Editing an antibody interface against a Bacillaceae ferredoxin

The antibody Fv in this study covered a mixed surface on ferredoxin from Bacillaceae: loops rich in cysteine and other nonpolar residues, next to a helix lined with glutamates.

Target sequence: MMPYFTWVDKETCIACGLCGAIAENVFDYDDEGLAYGKLDCNKGTSPIPTEDEEEFMEAYESCPTESIKKQSSPYR

Starting antibody: VH: QVQLKESGPGLVAPSQSLSITCTVSGFSLTISEVHWVRQPPGKGLEWLGVIWIRGRPHYNSALMSRVSISKDNSKSQVFLKMKSLQTDDTAMYYCARTGFDTGVIGGQSLYWGQGTSVTVSS VL: QAVVTQESALTTSPGETVTLTCRSSTGAITDRHFPNWVQEKPDHLFTGLIGGTSNRMPGVPARFSGSLIGDKAALTITGAQTEDEAIYFCALRYKSAWVFGGGTKLTVL

Backbone model:
Amino acid sequence: MMPYFTWVDKETCIACGLCGAIAENVFDYDDEGLAYGKLDCNKGTSPIPTEDEEEFMEAYESCPTESIKKQSSPYR
Amino acid sequence: QVQLKESGPGLVAPSQSLSITCTVSGFSLTISEVHWVRQPPGKGLEWLGVIWIRGRPHYNSALMSRVSISKDNSKSQVFLKMKSLQTDDTAMYYCARTGFDTGVIGGQSLYWGQGTSVTVSS
Amino acid sequence: QAVVTQESALTTSPGETVTLTCRSSTGAITDRHFPNWVQEKPDHLFTGLIGGTSNRMPGVPARFSGSLIGDKAALTITGAQTEDEAIYFCALRYKSAWVFGGGTKLTVL
């Protein structure tokens, strides 16, 4: 099973706080309240741990601006 | 003006199914999640589930075998279905929208429908 | 499962300042729980007052304010009015769900 990689597009994020509420092990917020992937400083290069995948998927589905990006290979 | 209005059957016999329609206006279901909540007589509020903007539902784990939430964006309608009703499913049923306030960090605000009464009785 | 606790009843008088509180069994309430305050009036009419800790919703009178005080979320009514007699619920966000307190019955005599 291929792991997921993620990052947040801060240009479209509205700082609603939802993704960190749902998936606190994957997302955190910067000083402006914008979400970012905390595993890898928003680079999309670290695989999401298996134990966090369900909450990650829920956060991905919930994002009101679709600012959370997802793919099955590292971003570069 | 944000508005939500629930419409349901009022009275349901035990073991039957419930269908409630939440009709919304003043916002689009493509940018807002909608929750379902109920309040049994003399009791607290119970969260039933949510439907996300992309159409995926998430349910209260205690009820997930009996609850189904769906929507039709073009009709501005959200649907709650529950099966195998019993008398303790008697409650006021509400749909509620979480609004996300642009320019306010962490702006999550609940907008409520007027509620619809459902009585489960022989 | 988080248990959200509120005062069961409070009594105030017109013109007085009253504060309702909300406590969580999981620990301190923070902005990441997005505390909401909801007013219930007869017959089962729910109106959102406060979103995201302190953000007054559109059309809500300025006498209503929300805050965090220590480990609790708080709703303060500065200069209570007789029409403020109602049941007040706090709601906290835990993952995908809203979790509600038991409600505070506010009496304004």

Every statement about binding here is a prediction drawn from a modelled interface, so neither structures nor outcomes were measured. Antibody residues are marked HC (heavy chain) or LC (light chain) and numbered sequentially along each chain, not by an antibody scheme. Residues without a chain label belong to the target.

In the starting model, CDR-H2 lay against the acidic helix around E58 and E61, CDR-H3 covered the stretch from I14 to L18, and the light chain made salt bridges to D28 and E55. This design was the current lead until a variant ranked above it.

The first variant combined HC I31V, HC I105N and LC R32K. HC I31 had grazed P64, HC I105 had brushed A15 and E32, and LC R32 had paired with D28 while resting against Y29. The variant was predicted to bind worse. Its placement was too uncertain to reveal new contacts. Lysine keeps arginine's charge but lacks its flat, hydrogen-bonding tip, which may have mattered, although either other edit could have been responsible.

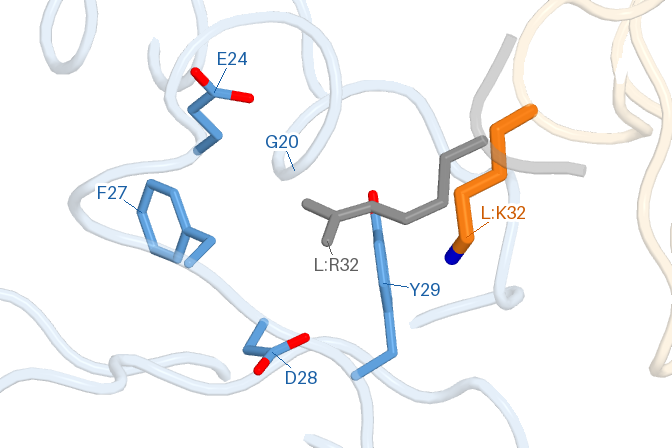
LC R32K near target G20, E24, F27, D28 and Y29, with the old side chain gray, the new one orange and target residues blue. Here and below, any dashes link polar atoms that lie close in one sampled model; a bond that most other predictions lack is treated as absent in the text.

Next came HC I31Y, HC I53L and HC R54A. Both isoleucines had met P64, HC I31 only faintly, while HC R54 had hydrogen-bonded to Y60 and lain along Y60, E61 and E66. The calculation strongly disfavored this set and gave no reliable pose. A plausible cost was trading a long, positive side chain for a methyl group beside glutamates.

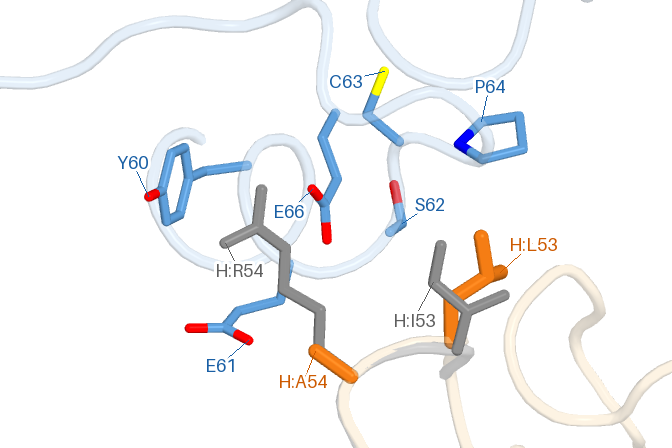
HC R54A and HC I53L, laid onto the earlier design's pose, with target Y60, E61, P64 and E66.

Another variant carried HC R54Y, HC I105L and LC F34L, replacing the arginine beside Y60, the light contact with A15 and E32, and a ring that had rested on G17. It came out far behind in the prediction. The new contacts could not be established, but tyrosine offers bulk without the charge that probably suited this acidic patch.

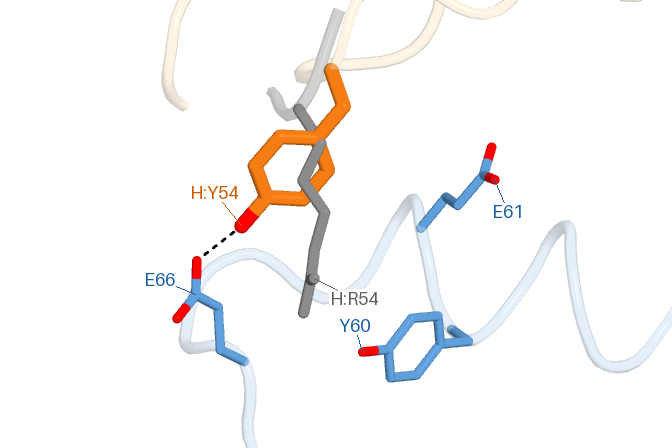
HC R54Y beside target Y60, E61 and E66.

HC W52T, LC R32N and LC K95R were then made together. HC W52 had spanned I22, E58, E61 and S62 and hydrogen-bonded to E58, while LC R32 and LC K95 had formed salt bridges with D28 and E55, respectively. The modelled interaction got much weaker. With no trustworthy structure to inspect, the loss of a broad ring and of a positive charge were both reasonable suspects.

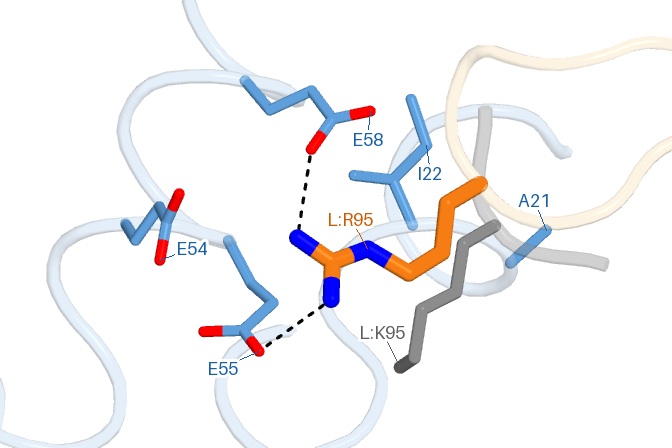
LC K95R with target A21, I22, E54, E55 and E58.

LC K95R was also paired with LC S96T. The lysine had bridged to E55, and the serine had only skimmed I22 and E58. These edits were expected to hurt, and the pose was unresolved. Both are conservative, but both add bulk, so room in this part of CDR-L3 may have been limited.

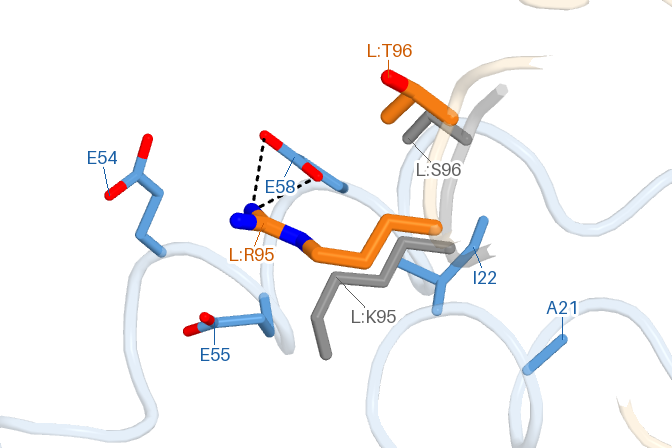
LC K95R and LC S96T near target A21, I22, E54, E55 and E58.

The following variant brought together HC R54L, LC R32P and LC S96L, at the positions that had faced Y60, paired with D28 and skimmed I22, respectively. It was predicted to bind much worse and could not be placed reliably. Removing two arginines probably spoiled the charge match, and proline may also have distorted CDR-L1.

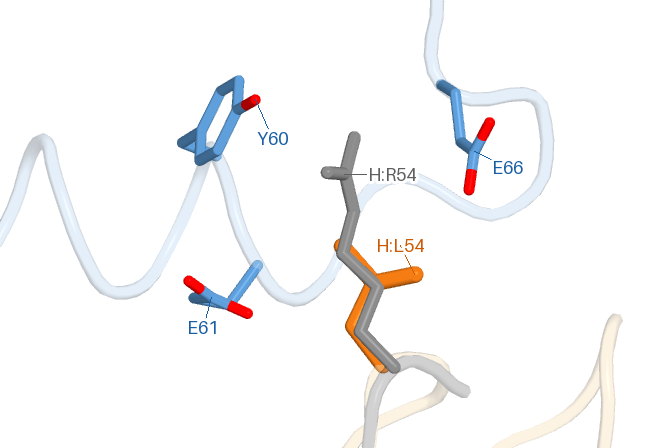
HC R54L, laid onto the earlier design's pose, beside target Y60, E61 and E66.

HC I31V, HC W52H and HC G107Y altered the tryptophan over the acidic helix and two marginal contacts, HC I31 with P64 and HC G107 with C16. This variant came out about level in the prediction, so the starting design remained the current lead. HC H52 covered less surface but still touched S62 and hydrogen-bonded to E58. HC V31 grazed P64, and HC Y107 found no lasting partner. Nearby, HC R56 switched its salt bridge from E58 to E61, and HC R54 lost its hydrogen bond to Y60. Histidine, like tryptophan, has a ring NH to donate, which may explain why it was tolerated.

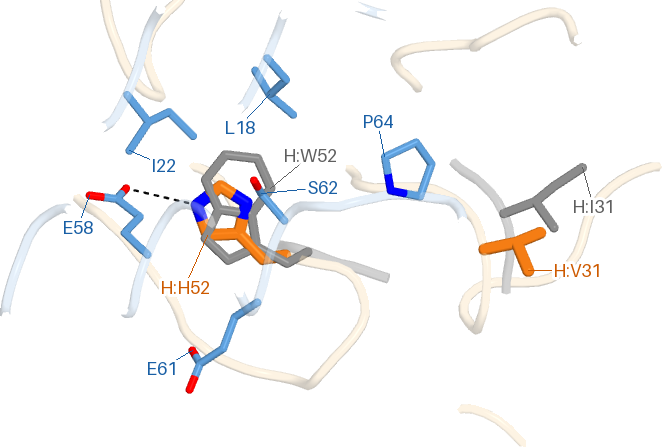
HC W52H and HC I31V with target L18, I22, E58, E61, S62 and P64.

LC F34V and LC K95W replaced the ring on G17 and the lysine paired with E55. The pair was strongly disfavored by the calculation. No dependable pose emerged, but tryptophan is large and cannot form a salt bridge, making it a likely poor substitute for that lysine.

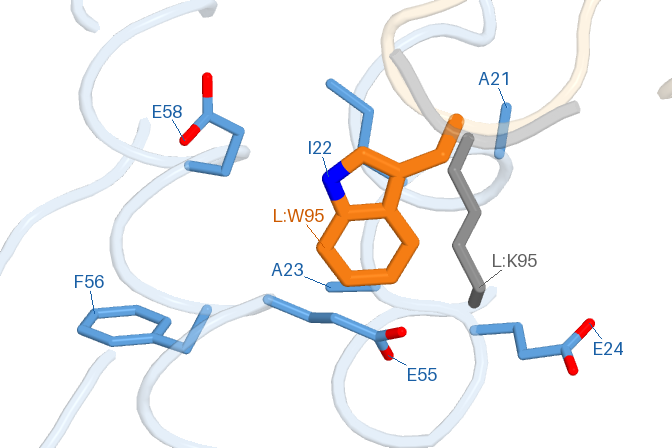
LC K95W, laid onto the earlier design's pose, near target I22, E24, E55 and E58.

The next pair was HC I105F and LC F34L. The isoleucine had only brushed A15 and E32, and the phenylalanine had sat on G17. This variant was predicted to bind better and became the current lead. HC F105 lay against G17, Y29 and G33, while LC L34 kept the contact with G17. Glycines leave backbone exposed for a flat ring to cover, so the new phenylalanine plausibly filled an underused patch, though neither edit was tested alone. LC F34L had also appeared in a variant that fell far behind, a reminder that a combined result does not judge each edit.

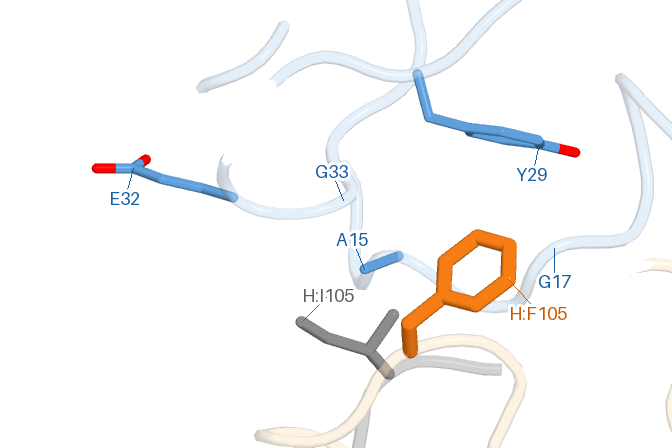
HC I105F with target A15, G17, Y29, E32 and G33.

On that background came HC R56L, HC F100Y and LC R93L. HC R56 had bridged to E58 and touched E61, HC F100 had covered I14, C16 and P64, and LC R93 had leaned on L18. The modelled interaction got stronger, and all three edits were carried forward. HC L56 lay along E58 and E61, with a backbone hydrogen bond to the latter. HC Y100 added L18 to the ring's contacts, and LC L93 met A21. HC W52 also reached L18 and LC S96 settled against I22, although HC Q108 lost its hydrogen bond to the C16 backbone. Better nonpolar packing around L18, A21 and I22 may have outweighed the polar contacts given up.

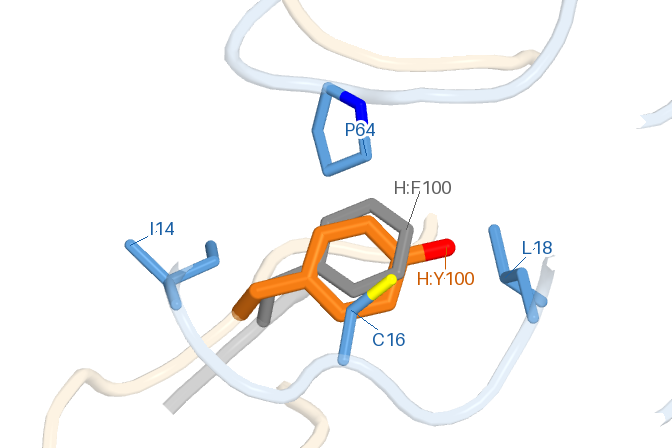
HC F100Y among target I14, C16, L18 and P64.

HC E33D, HC R54K and HC L56R followed. HC E33 had scarcely reached L18, and HC L56 had rested on E58 and E61. In the current lead, HC R54 had hydrogen-bonded to Y60, touched E61 and formed a salt bridge with E66. The variant came out ahead in the prediction and took over as the current lead. HC K54 gave up the hydrogen bonding to Y60 but stayed against Y60 and E61 and kept the E66 bridge. The restored HC R56 now paired with E54, HC D33 had no steady contact, and HC Q108 regained its bond to C16. Positive charges facing both ends of the acidic helix were a likely benefit, although the three edits could not be separated.

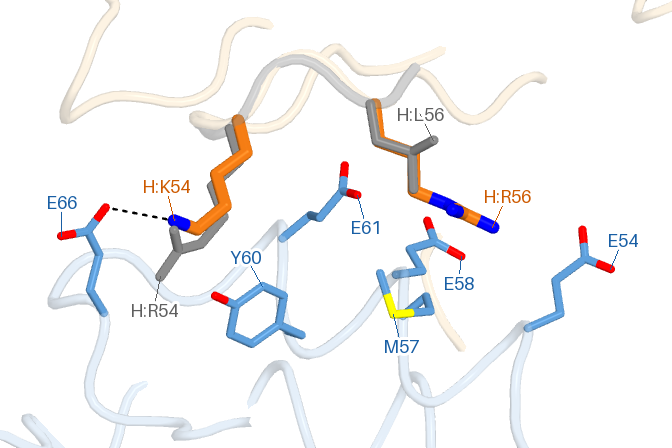
HC R54K and HC L56R along target E54, M57, E58, Y60, E61 and E66.

HC R56Q and HC Y100L then replaced the arginine paired with E54 and the ring over I14, C16, L18 and P64. Together they were expected to hurt badly. The pose was uncertain, but glutamine lacks the charge and leucine the broad face of the residues they replaced, and either loss could have contributed.

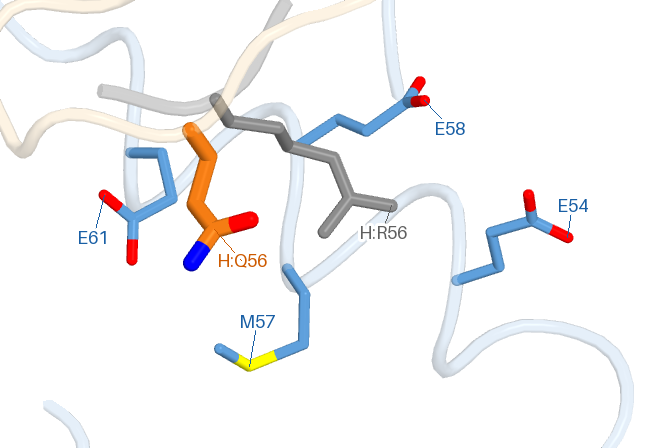
HC R56Q near target E54, M57, E58 and E61.

A further variant made HC K54I, HC R56E and HC Y100F, changing the partners of E66, E54 and the nonpolar patch around C16. Predicted binding was far worse, with no settled pose. Phenylalanine had occupied that patch in earlier leads, so suspicion fell mainly on removing two positive charges and adding a negative one among glutamates.

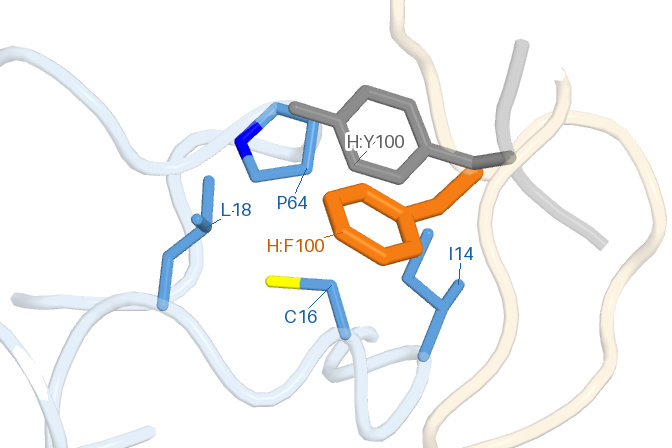
HC Y100F, laid onto the earlier design's pose, with target I14, C16, L18 and P64.

HC I31P, HC R56Q and HC G106N altered the faint contact with P64, the salt bridge to E54, and a glycine whose backbone had hydrogen-bonded to that of A15. The modelled interaction became much weaker. HC Q56 retained only E61, and HC N106 merely grazed A15 and C16, without the backbone bond. Other CDR-H3 contacts went too: HC Y100 with L18, HC T102 with I14, and HC F105 with G17. LC R32 gained contact with G20, including a hydrogen bond to its backbone. The pattern suggested that a side chain in place of glycine had shifted CDR-H3, compounding the lost salt bridge.

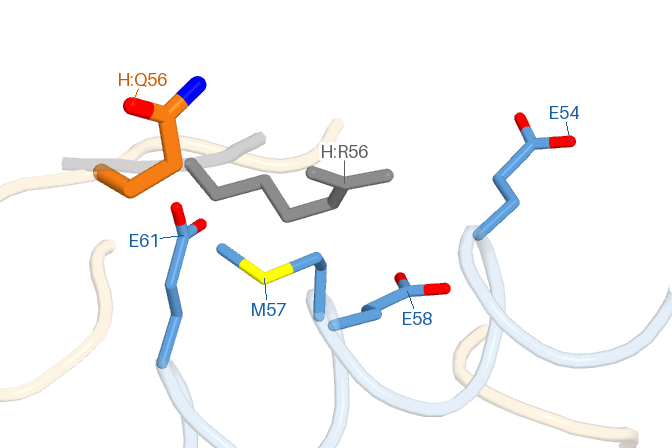
HC R56Q beside target E54, M57, E58 and E61.

HC Y100L was also tried with LC R32I, exchanging the ring on the nonpolar patch and the arginine at D28 and Y29. This variant fell far behind in the prediction, and its contacts could not be read with confidence. Leucine probably covered the patch less fully, and isoleucine could offer D28 no charge.

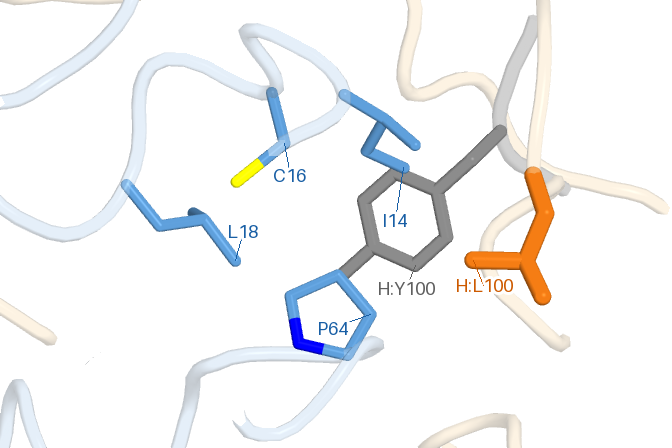
HC Y100L with target I14, C16, L18 and P64.

HC Y100E, HC T102D and LC S96R changed that same ring, a threonine resting on I14, and a serine that had touched I22 and hydrogen-bonded to E58. The calculation heavily disfavored the combination and left its placement unclear. Burying carboxylates against nonpolar residues on an acidic protein was probably costly, and arginine may have been too large for the serine's site.

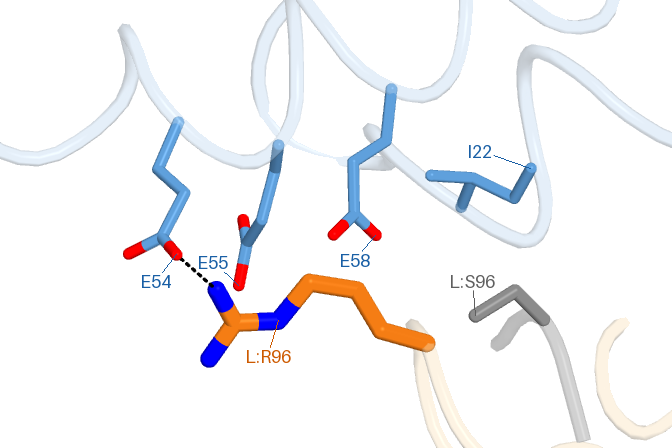
LC S96R near target I22, E54, E55 and E58.

The best design overall was the lead reached with HC E33D, HC R54K and HC L56R, and it was predicted to bind far better than the start, with a confidently modelled interface. Its net edits were HC E33D, HC R54K, HC F100Y, HC I105F, LC F34L and LC R93L, since HC position 56 had returned to arginine.

Final antibody: VH: QVQLKESGPGLVAPSQSLSITCTVSGFSLTISDVHWVRQPPGKGLEWLGVIWIKGRPHYNSALMSRVSISKDNSKSQVFLKMKSLQTDDTAMYYCARTGYDTGVFGGQSLYWGQGTSVTVSS VL: QAVVTQESALTTSPGETVTLTCRSSTGAITDRHLPNWVQEKPDHLFTGLIGGTSNRMPGVPARFSGSLIGDKAALTITGAQTEDEAIYFCALLYKSAWVFGGGTKLTVL

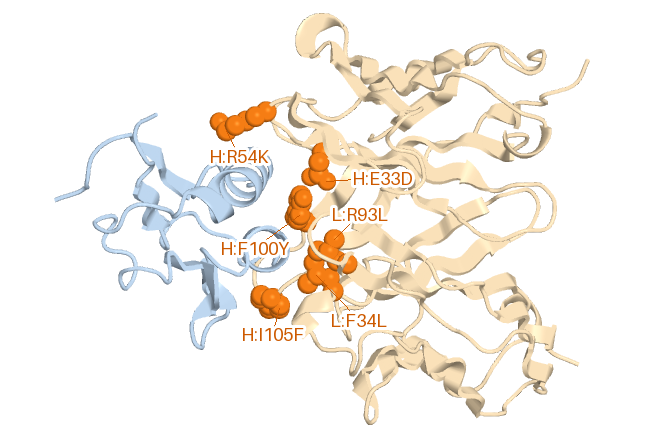
The whole final complex, with the target pale blue, the antibody pale orange and side chains that differ from the start as orange spheres.

Against this ferredoxin, the predictions favored aromatic rings over the nonpolar surface: HC Y100 on I14, C16, L18 and P64, and HC F105 on G17, Y29 and G33. HC W52 linked L18 and I22 to the acidic helix and, with HC H58, hydrogen-bonded to E58, a bond that histidine at HC position 52 could also supply. Leucines at LC positions 34 and 93 suited the small G17 and A21. Around this core, the predictions favored positive side chains that reached acidic partners: HC K54 for E66, HC R56 for E54, LC R32 for D28, and LC K95 for E24 and E55.

Variants that removed those charges were disfavored, except the one carrying HC R56L, which gained packing elsewhere. The predictions also argued against a nonaromatic residue at HC position 100, against replacing HC G106 where the backbones met, and against extra bulk at LC positions 95 and 96. Because every variant carried several edits, these preferences remained inferences from combinations.